# Shaping a minibinder against a Streptomyces Fic toxin

The target is the toxin component of a Fic family toxin-antitoxin system from Streptomyces, and the chain used here may be just one domain of the protein.

Target sequence: MQLTIDRAWLLEIIEQRLQDRPDVVDWGATAAAVARHKDSVFDQVVYPEPHHRAAALLQSLLRIPALSHSNELFALSVAYGFLNMCGLTVSAKAEEVGDLVEATLAGTLDVRQIAEHFRNWTR

Starting design, a minibinder of 68 residues: MTALERIEEAYEAVRNGTATRDDRIFLIAHLLFQLTKAAVEEGNLPPEKLEAARERFEAYLERYGRSQ

Here is the predicted structure of the unmutated complex.
């Protein structure tokens, strides 16, 4: 079964996981993340594995900030919450996760590379 | 400083744009602990995962838990 998320789920993450409930300042950014992680071309799902879909969500929300603050924590909460919904559990050092976020923001990782990190962390 | 006070301090720094790398790493550590705790409570992880996650978070609290 292929799980995806929607706008309502993103709003739930903001309400439940983030301190001070940041304002959404770019609703297009949330729509882009939702659209991208479930994208398909010629009826072929672009991101068939859960790790790739989580990576697409992370990259989209980091590069196109949706919130007034806490966009890094938001992107991580969305990606890891998605993996948990897919039955995968995260086991990573906080410093490694921080390095992943920095590399993603710097443009040095693509979705496939991010997904490989998630695959290594979700056993 | 208590874990709760450190968490609140780090979130305030993020909100105000003054967060250091240590602040962000500590908040990531807290997030990872909370995600593991939720998974255990939901029955998706065995209880020993919570104890391991708590020990890991306590190590992060010791390492990052006081801004000096």
């Amino acid at each position: 079964m292929q799980l995806t998320i929607d706008r309502a789920w993103l709003l739930e993450i903001i309400e439940q996981r983030l301190q001070d409930r940041p304002d959404v300042v770019d609703w297009g950014a949330t729509a882009a993340a939702v659209a991208r992680h479930k994208d398909s071309v010629f009826d072929q799902v672009v991101y068939p594995e859960p790790h790739h879909r989580a990576a697409a969500l992370l990259q989209s929300l980091l590069r196109i900030p949706a919130l007034s603050h806490s966009n890094e924590l938001f992107a991580l909460s969305v990606a890891y919450g998605f993996l948990n919904m897919c039955g995968l559990t995260v086991s990573a050092k906080a410093e490694e996760v921080g390095d992943l976020v920095e590399a993603t923001l710097a443009g040095t990782l693509d979705v496939r590379q991010i997904a490989e990190h998630f695959r290594n962390w979700t056993r | 400083m208590t874990a709760l006070e450190r968490i609140e301090e780090a979130y305030e720094a993020v909100r105000n744009g003054t967060a250091t790398r240590d602040d962000r790493i500590f908040l990531i550590a807290h997030l990872l602990f909370q995600l593991t705790k939720a998974a255990v409570e939901e029955g998706n992880l065995p209880p020993e995962k919570l104890e391991a996650a708590r020990e890991r978070f306590e190590a992060y609290l010791e390492r990052y838990g006081r801004s000096q």

The site on the target is built from helices and neighbouring loops. One helical stretch presents E72, L73, L76, S77, Y80, G81 and N84, and another presents A94, E95, V97, G98, D99, V101 and E102. Target R17 is also helical, while Q19, D20, H69, S70 and the segment from T89 to K93 lie in loops.

All structures and outcomes described here come from computation, and none has been measured in an experiment. Each mutant is made from the working design, meaning the best one so far, and is compared with it. Substitutions always refer to the binder.

## Contacts with target S70 and E95

V14A, in the binder's first helix, ranks about level with the starting design. The valine only grazes target S70, and alanine makes no lasting contact, so there seems to be little to lose. The working design keeps V14.

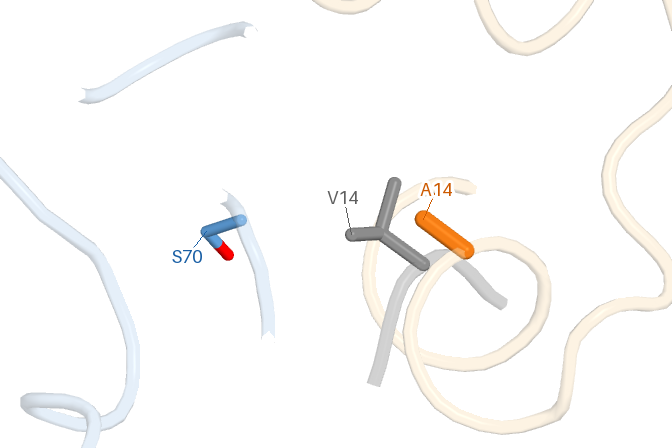
V14A beside target S70, with the old side chain in gray, the new one in orange and the target in blue. Each close-up shows one of several predicted models, with close polar atoms joined by dashes; the text follows the consensus of the predictions, so the two can differ.

With Y64A, in helix 3, predicted affinity is essentially unchanged. The tyrosine donates a hydrogen bond to target E95, which alanine cannot do. Binder Y60 and R63 also engage that glutamate, which may explain why this bond is dispensable. The substitution is not carried forward.

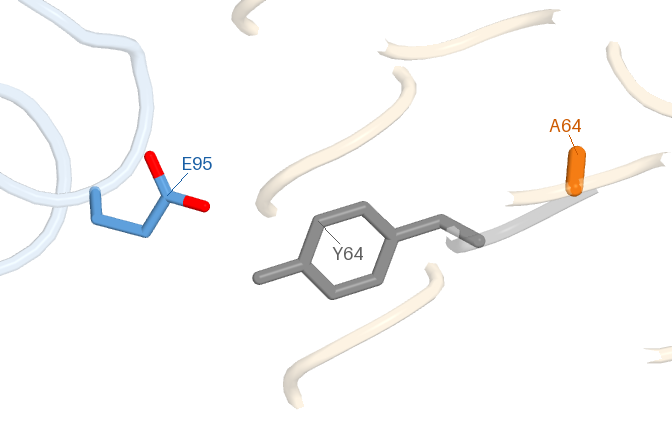
Y64A shown with target E95.

## Helix 2 and the surface around target Y80

A39Q, in helix 2, ranks higher and becomes the working design. Alanine has no steady partner here, whereas the longer glutamine lies against target N84 and hydrogen-bonds to target T89. An amide suits these polar neighbours, and its extra reach probably extends the interface. Elsewhere, binder L32 gains packing against target A94, and binder Y64 against target E95.

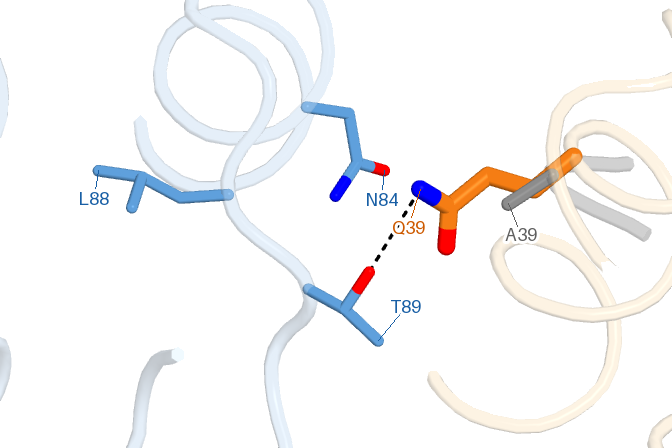
A39Q with target N84, L88 and T89.

Y11E/R24D/L32M is expected to hurt, and it is set aside. In helix 1, binder Y11 rests on target Q19 and L73, while glutamate only brushes Q19. In helix 2, R24D replaces a salt bridge to target E72 with a negative charge close to that same acid. L32M keeps contact with target Y80 and trades target A94 for A92. Lost aromatic packing and charge repulsion are both plausible causes, but this mutant cannot separate them.

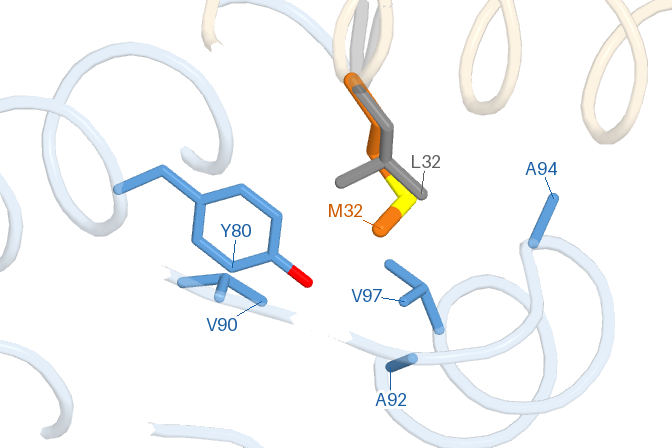
L32M among target Y80, V90, A92, A94 and V97.

For Q34E/L35F/K49Q, predicted affinity rises, and all three substitutions enter the working design. Leucine at binder position 35, in helix 2, packs only against target Y80. Phenylalanine keeps that contact and spreads over target R17, S77 and G81. A glycine in a helix leaves a shallow space that a flat ring can cover, which makes L35F the likeliest contributor, although it is not tested alone.

The other two substitutions do little that is visible. Binder E34 gains a faint contact with target R17, and position 49, in helix 3, has no steady partner before or after. Meanwhile binder R24 adds a salt bridge to target E102, and binder Y60 loses its packing against target E95.

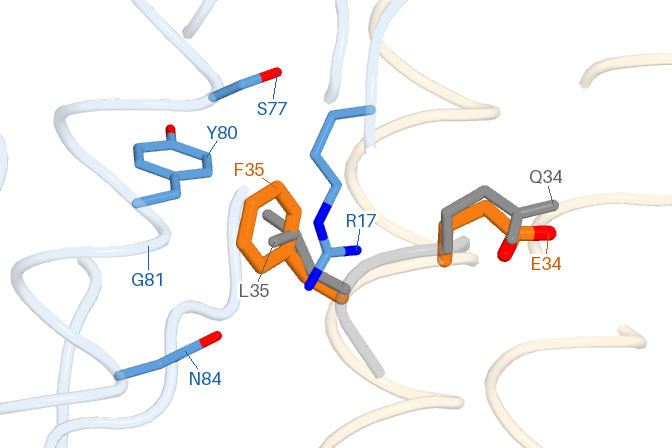
L35F and Q34E with target R17, S77, Y80, G81 and N84.

## Between target L76 and V97

I28F, in helix 2, is expected to help and is carried forward. Isoleucine contacts target L76, A94 and V97. Phenylalanine gives up A94, keeps L76 and V97, and also reaches target E72, L73, G98 and V101. The ring thus spans both helical stretches and appears to fill a largely nonpolar pocket more completely. The gain comes even though binder L32 also loses its contact with target A94.

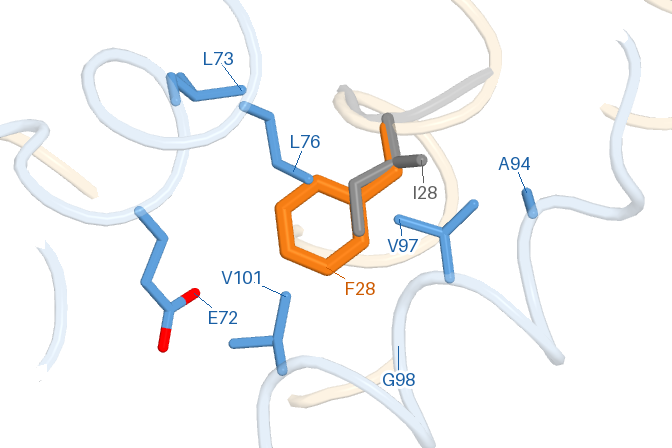
I28F surrounded by target E72, L73, L76, A94, V97, G98 and V101.

## Helix 3 opposite target E95

R63M leaves the ranking about where it was. Binder R63 forms a salt bridge with target E95, and the uncharged methionine only skims that residue. Salt bridges exposed to water often contribute little, because each partner gives up some hydration to form them, and that may be the case here. The working design stays as it is.

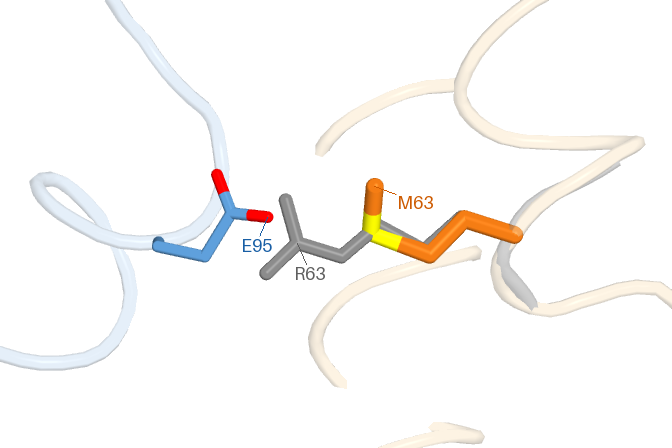
R63M next to target E95.

Predicted affinity also holds steady with R63V, which is not adopted. The short, branched valine has no persistent contact with the target. This suggests that neither the arginine's charge nor its length matters much.

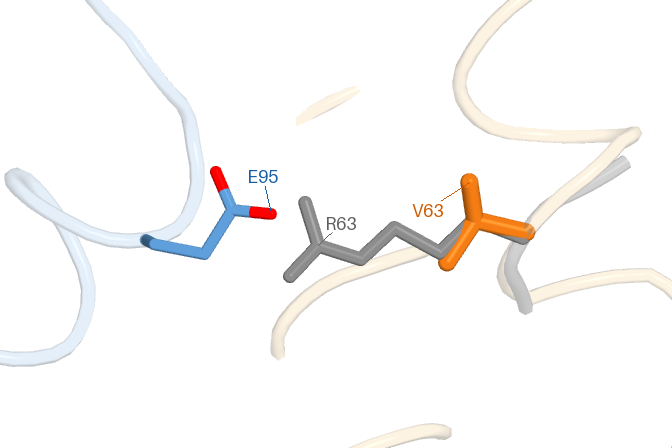
R63V next to target E95.

## The pocket and its flanks

Y11A/F28L/L45Y ranks far lower than the working design. Alanine at binder position 11 loses the packing on target Q19 and L73, leaving only glancing contacts with target Q19 and D20. Leucine at position 28 holds target L73, L76 and V97 but no longer reaches E72, G98 or V101. Binder L31 also comes away from target L76 and Y80, while binder L32 regains target A94.

In a binder loop, Y45 keeps the leucine's contact with target T89 and adds hydrogen bonds to target N84 and the backbone of V90. Whatever these bonds are worth, they apparently do not make up for the lost packing.

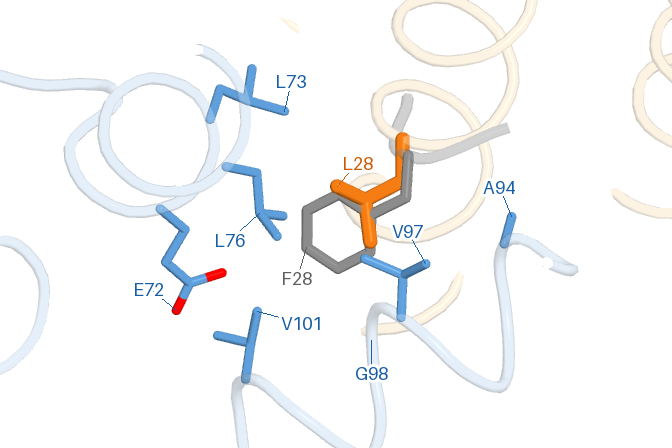
F28L with target E72, L73, L76, A94, V97, G98 and V101.

With Y11E/Q39G/E55R, predicted affinity falls. Binder E11 still lies against target Q19 but loses target L73. Glycine at position 39 gives up the packing on target N84 and the hydrogen bond to T89, retaining only slight contact with each. Position 55, in helix 3, has no steady partner either way.

Binder L32 picks up target A94 and the backbone of binder F35 hydrogen-bonds to target N84, without rescuing the mutant. Both mutants containing Y11E rank lower, which hints that the tyrosine matters, but each has other changes that could be responsible.

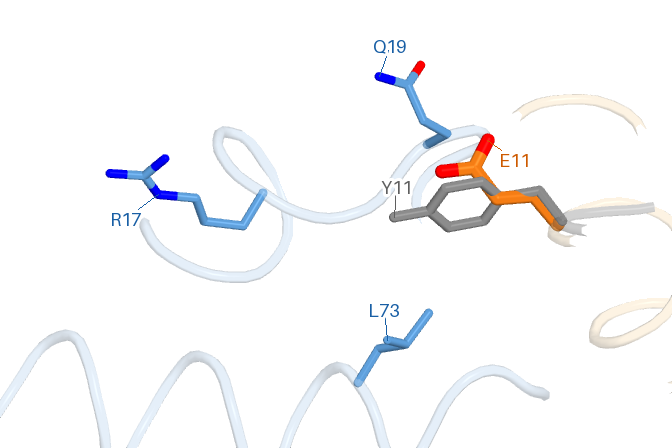
Y11E near target R17, Q19 and L73.

F28R on its own is expected to hurt greatly. The mutant cannot be placed reliably on the target, so its contacts are unknown. The phenylalanine it replaces sits among target L73, L76, V97 and V101, and burying a charge among such side chains is probably too costly, even with target E72 nearby.

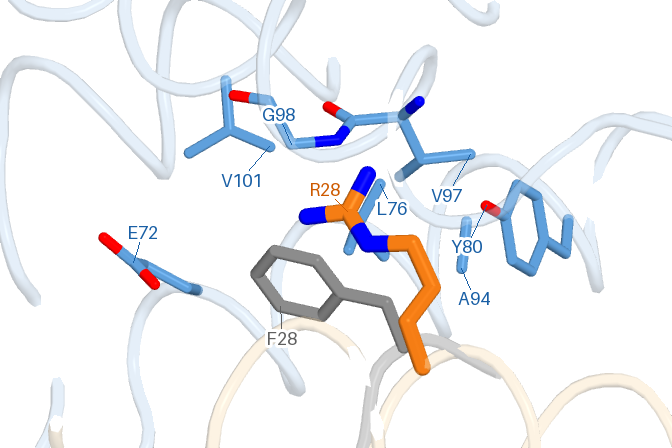
F28R laid onto the working design's pose, with target E72, L76, Y80, A94, V97, G98 and V101.

The mutant R21K/L32R/L45S ranks lower. Binder R21, in helix 2, forms salt bridges with target D99 and E102, and lysine sustains neither despite having the same charge. Binder L32 nestles against target Y80, V90 and A92, whereas arginine only grazes target V90 and S91. Serine at position 45 loses target T89. Every substitution removes something, so the cost cannot be assigned to any one of them.

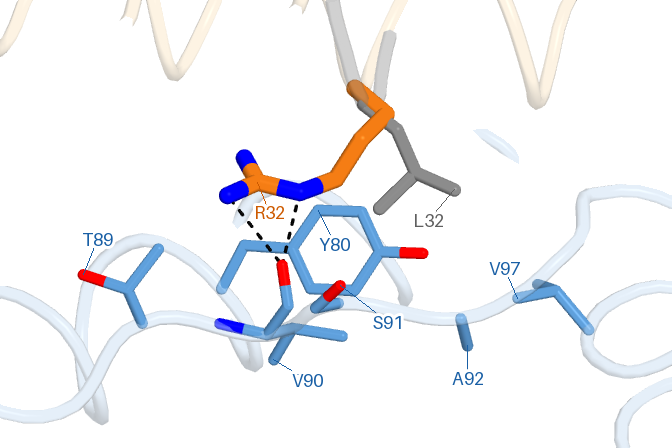
L32R with target Y80, T89, V90, S91, A92 and V97.

When F28L is made alone, predicted affinity falls steeply. Leucine retains target L76 and V97 but loses E72, L73, G98 and V101. Binder L31 slips off target Y80, while binder L32 regains target A94. Hydrophobicity alone is evidently not enough at position 28, and the pocket seems to need the size and shape of the ring. This substitution could by itself account for the large drop with Y11A/F28L/L45Y, so that mutant says little about positions 11 and 45.

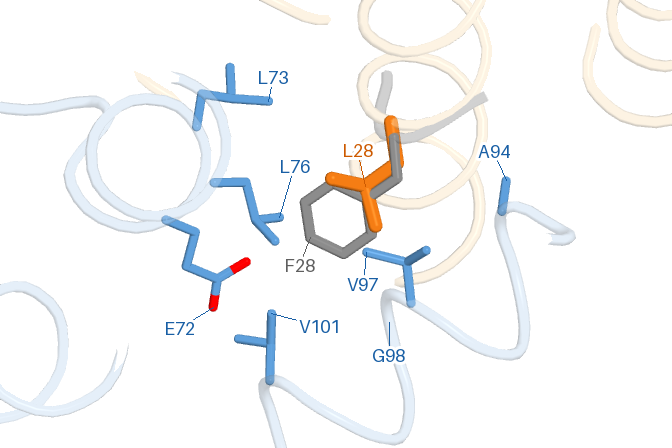
F28L among target E72, L73, L76, A94, V97, G98 and V101.

L27D/F28L/R63E ranks far lower, and no trustworthy model of the complex emerges. In the working design, binder L27 covers target L73, binder F28 occupies the pocket, and binder R63 pairs with target E95. An aspartate facing a leucine and a glutamate facing another glutamate could both be unfavorable. However, F28L already produces a large loss alone, so any added penalty remains a guess.

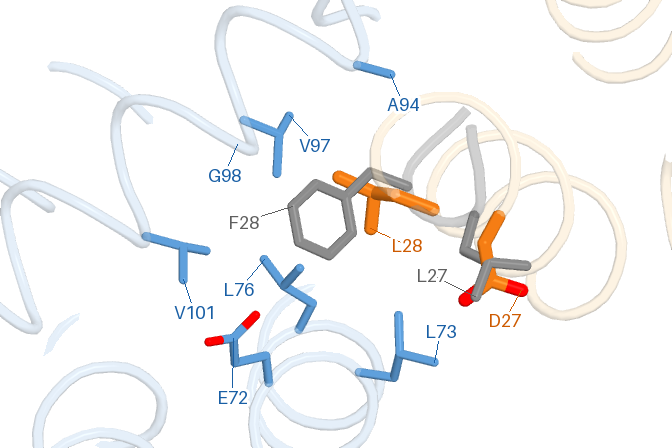
F28L and L27D with target E72, L73, L76, A94, V97, G98 and V101.

## The acidic patches at target D20, D99 and E102

R15V/R21E/A29G is expected to hurt severely. Its position on the target is too uncertain for contacts to be read, so any explanation rests on the working design. There, binder R15 in helix 1 lies against target D20 and H69 and forms a salt bridge with D20, which valine cannot do. R21E would point an acid toward target D99 and E102. Binder A29 scarcely meets target A94, but glycine could destabilize helix 2 by making its backbone more flexible. Any of these effects may contribute.

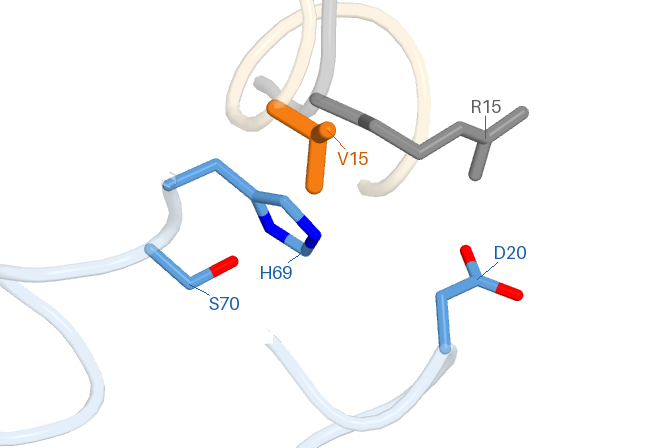
R15V laid onto the working design's pose, with target D20, H69 and S70.

## Along helices 2 and 3

L31N, in helix 2, ranks lower. The leucine packs against target L76 and Y80, while asparagine moves to target L73 and hydrogen-bonds to S77. The effects spread: binder F35 loses target R17 and S77 and gains N84, and binder Y64 loses its packing on target E95. Binder L32 now meets target S91, and binder E42 forms a salt bridge with target R17. The new polar interactions seem a poor trade for the nonpolar cover that leucine provides.

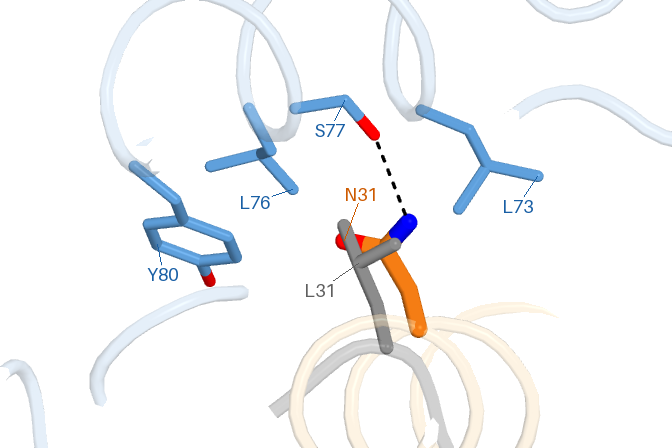
L31N with target L73, L76, S77 and Y80.

R63H is expected to make little difference, and the arginine stays. Histidine loses the salt bridge to target E95 and finds no stable partner. Binder R21 also loses its bridge to target E102, and binder F28 its contact with target V101, without evident cost. Methionine, valine and histidine all give the same answer at position 63, which shows that a contact can appear in a model without carrying much weight.

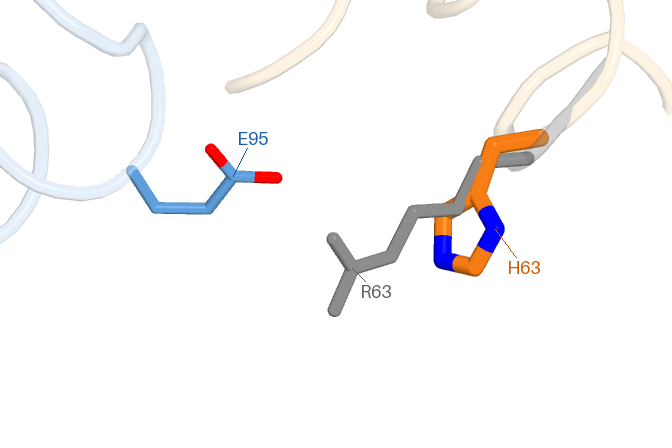
R63H beside target E95.

With L27M/L31M/Q39F, predicted affinity falls sharply. Binder M27 keeps the contact with target L73, and binder M31 holds target L76 but exchanges Y80 for L73. Binder F39 gives up the hydrogen bond to target T89 and lies across target R17, Y80, G81 and N84. Elsewhere, binder E42 gains a salt bridge to target R17, binder V14 loses target S70, and binder F28 loses target E72 and V101.

These mixed changes do not readily explain so large a drop. The new side chains may together disturb how helix 2 sits on the target, but none is tested alone.

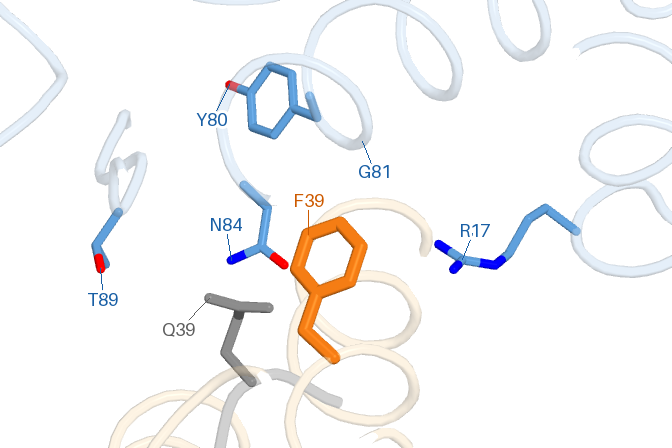
Q39F with target R17, Y80, G81, N84 and T89.

## The interface as a whole

The best design overall carries I28F/Q34E/L35F/A39Q/K49Q. It ranks far higher than the starting design, and its interface is predicted with confidence.

Final sequence: MTALERIEEAYEAVRNGTATRDDRIFLFAHLLFEFTKAQVEEGNLPPEQLEAARERFEAYLERYGRSQ

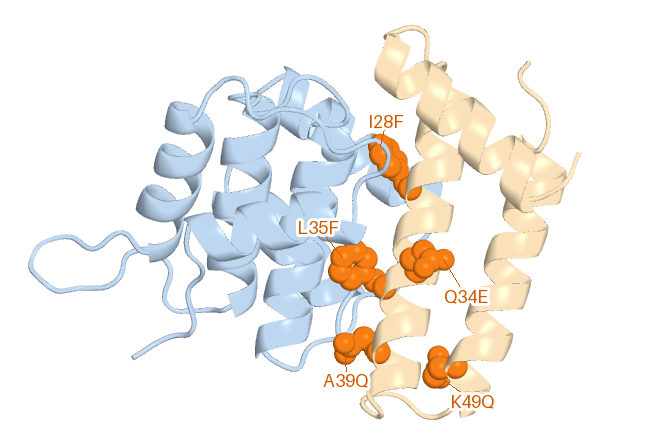
The final complex, with the target in pale blue, the binder in pale orange and the side chains that differ from the start as orange spheres.

The predictions favor a binder whose second helix lays a closely fitted nonpolar face on the target. The clearest preference is phenylalanine at binder position 28, between target L73 and L76 on one side and V97 and V101 on the other. Single substitutions also support leucine at 31, over target L76 and Y80, and glutamine at 39, reaching target N84 and T89.

Evidence from combined substitutions is less direct. It points to phenylalanine at binder position 35 over target G81, leucine at 32 beside target Y80, and tyrosine at 11 against target Q19 and L73. It also favors arginines at binder positions 15, 21 and 24, facing the target acids D20, D99, E102 and E72. Binder positions 14, 63 and 64 tolerate the replacements tried.

The changes to avoid, according to these predictions, are a smaller or charged side chain at binder position 28 and a small polar one at 31. Acids opposite the target's acidic patches are probably unfavorable too, as is giving up central packing in return for extra hydrogen bonds.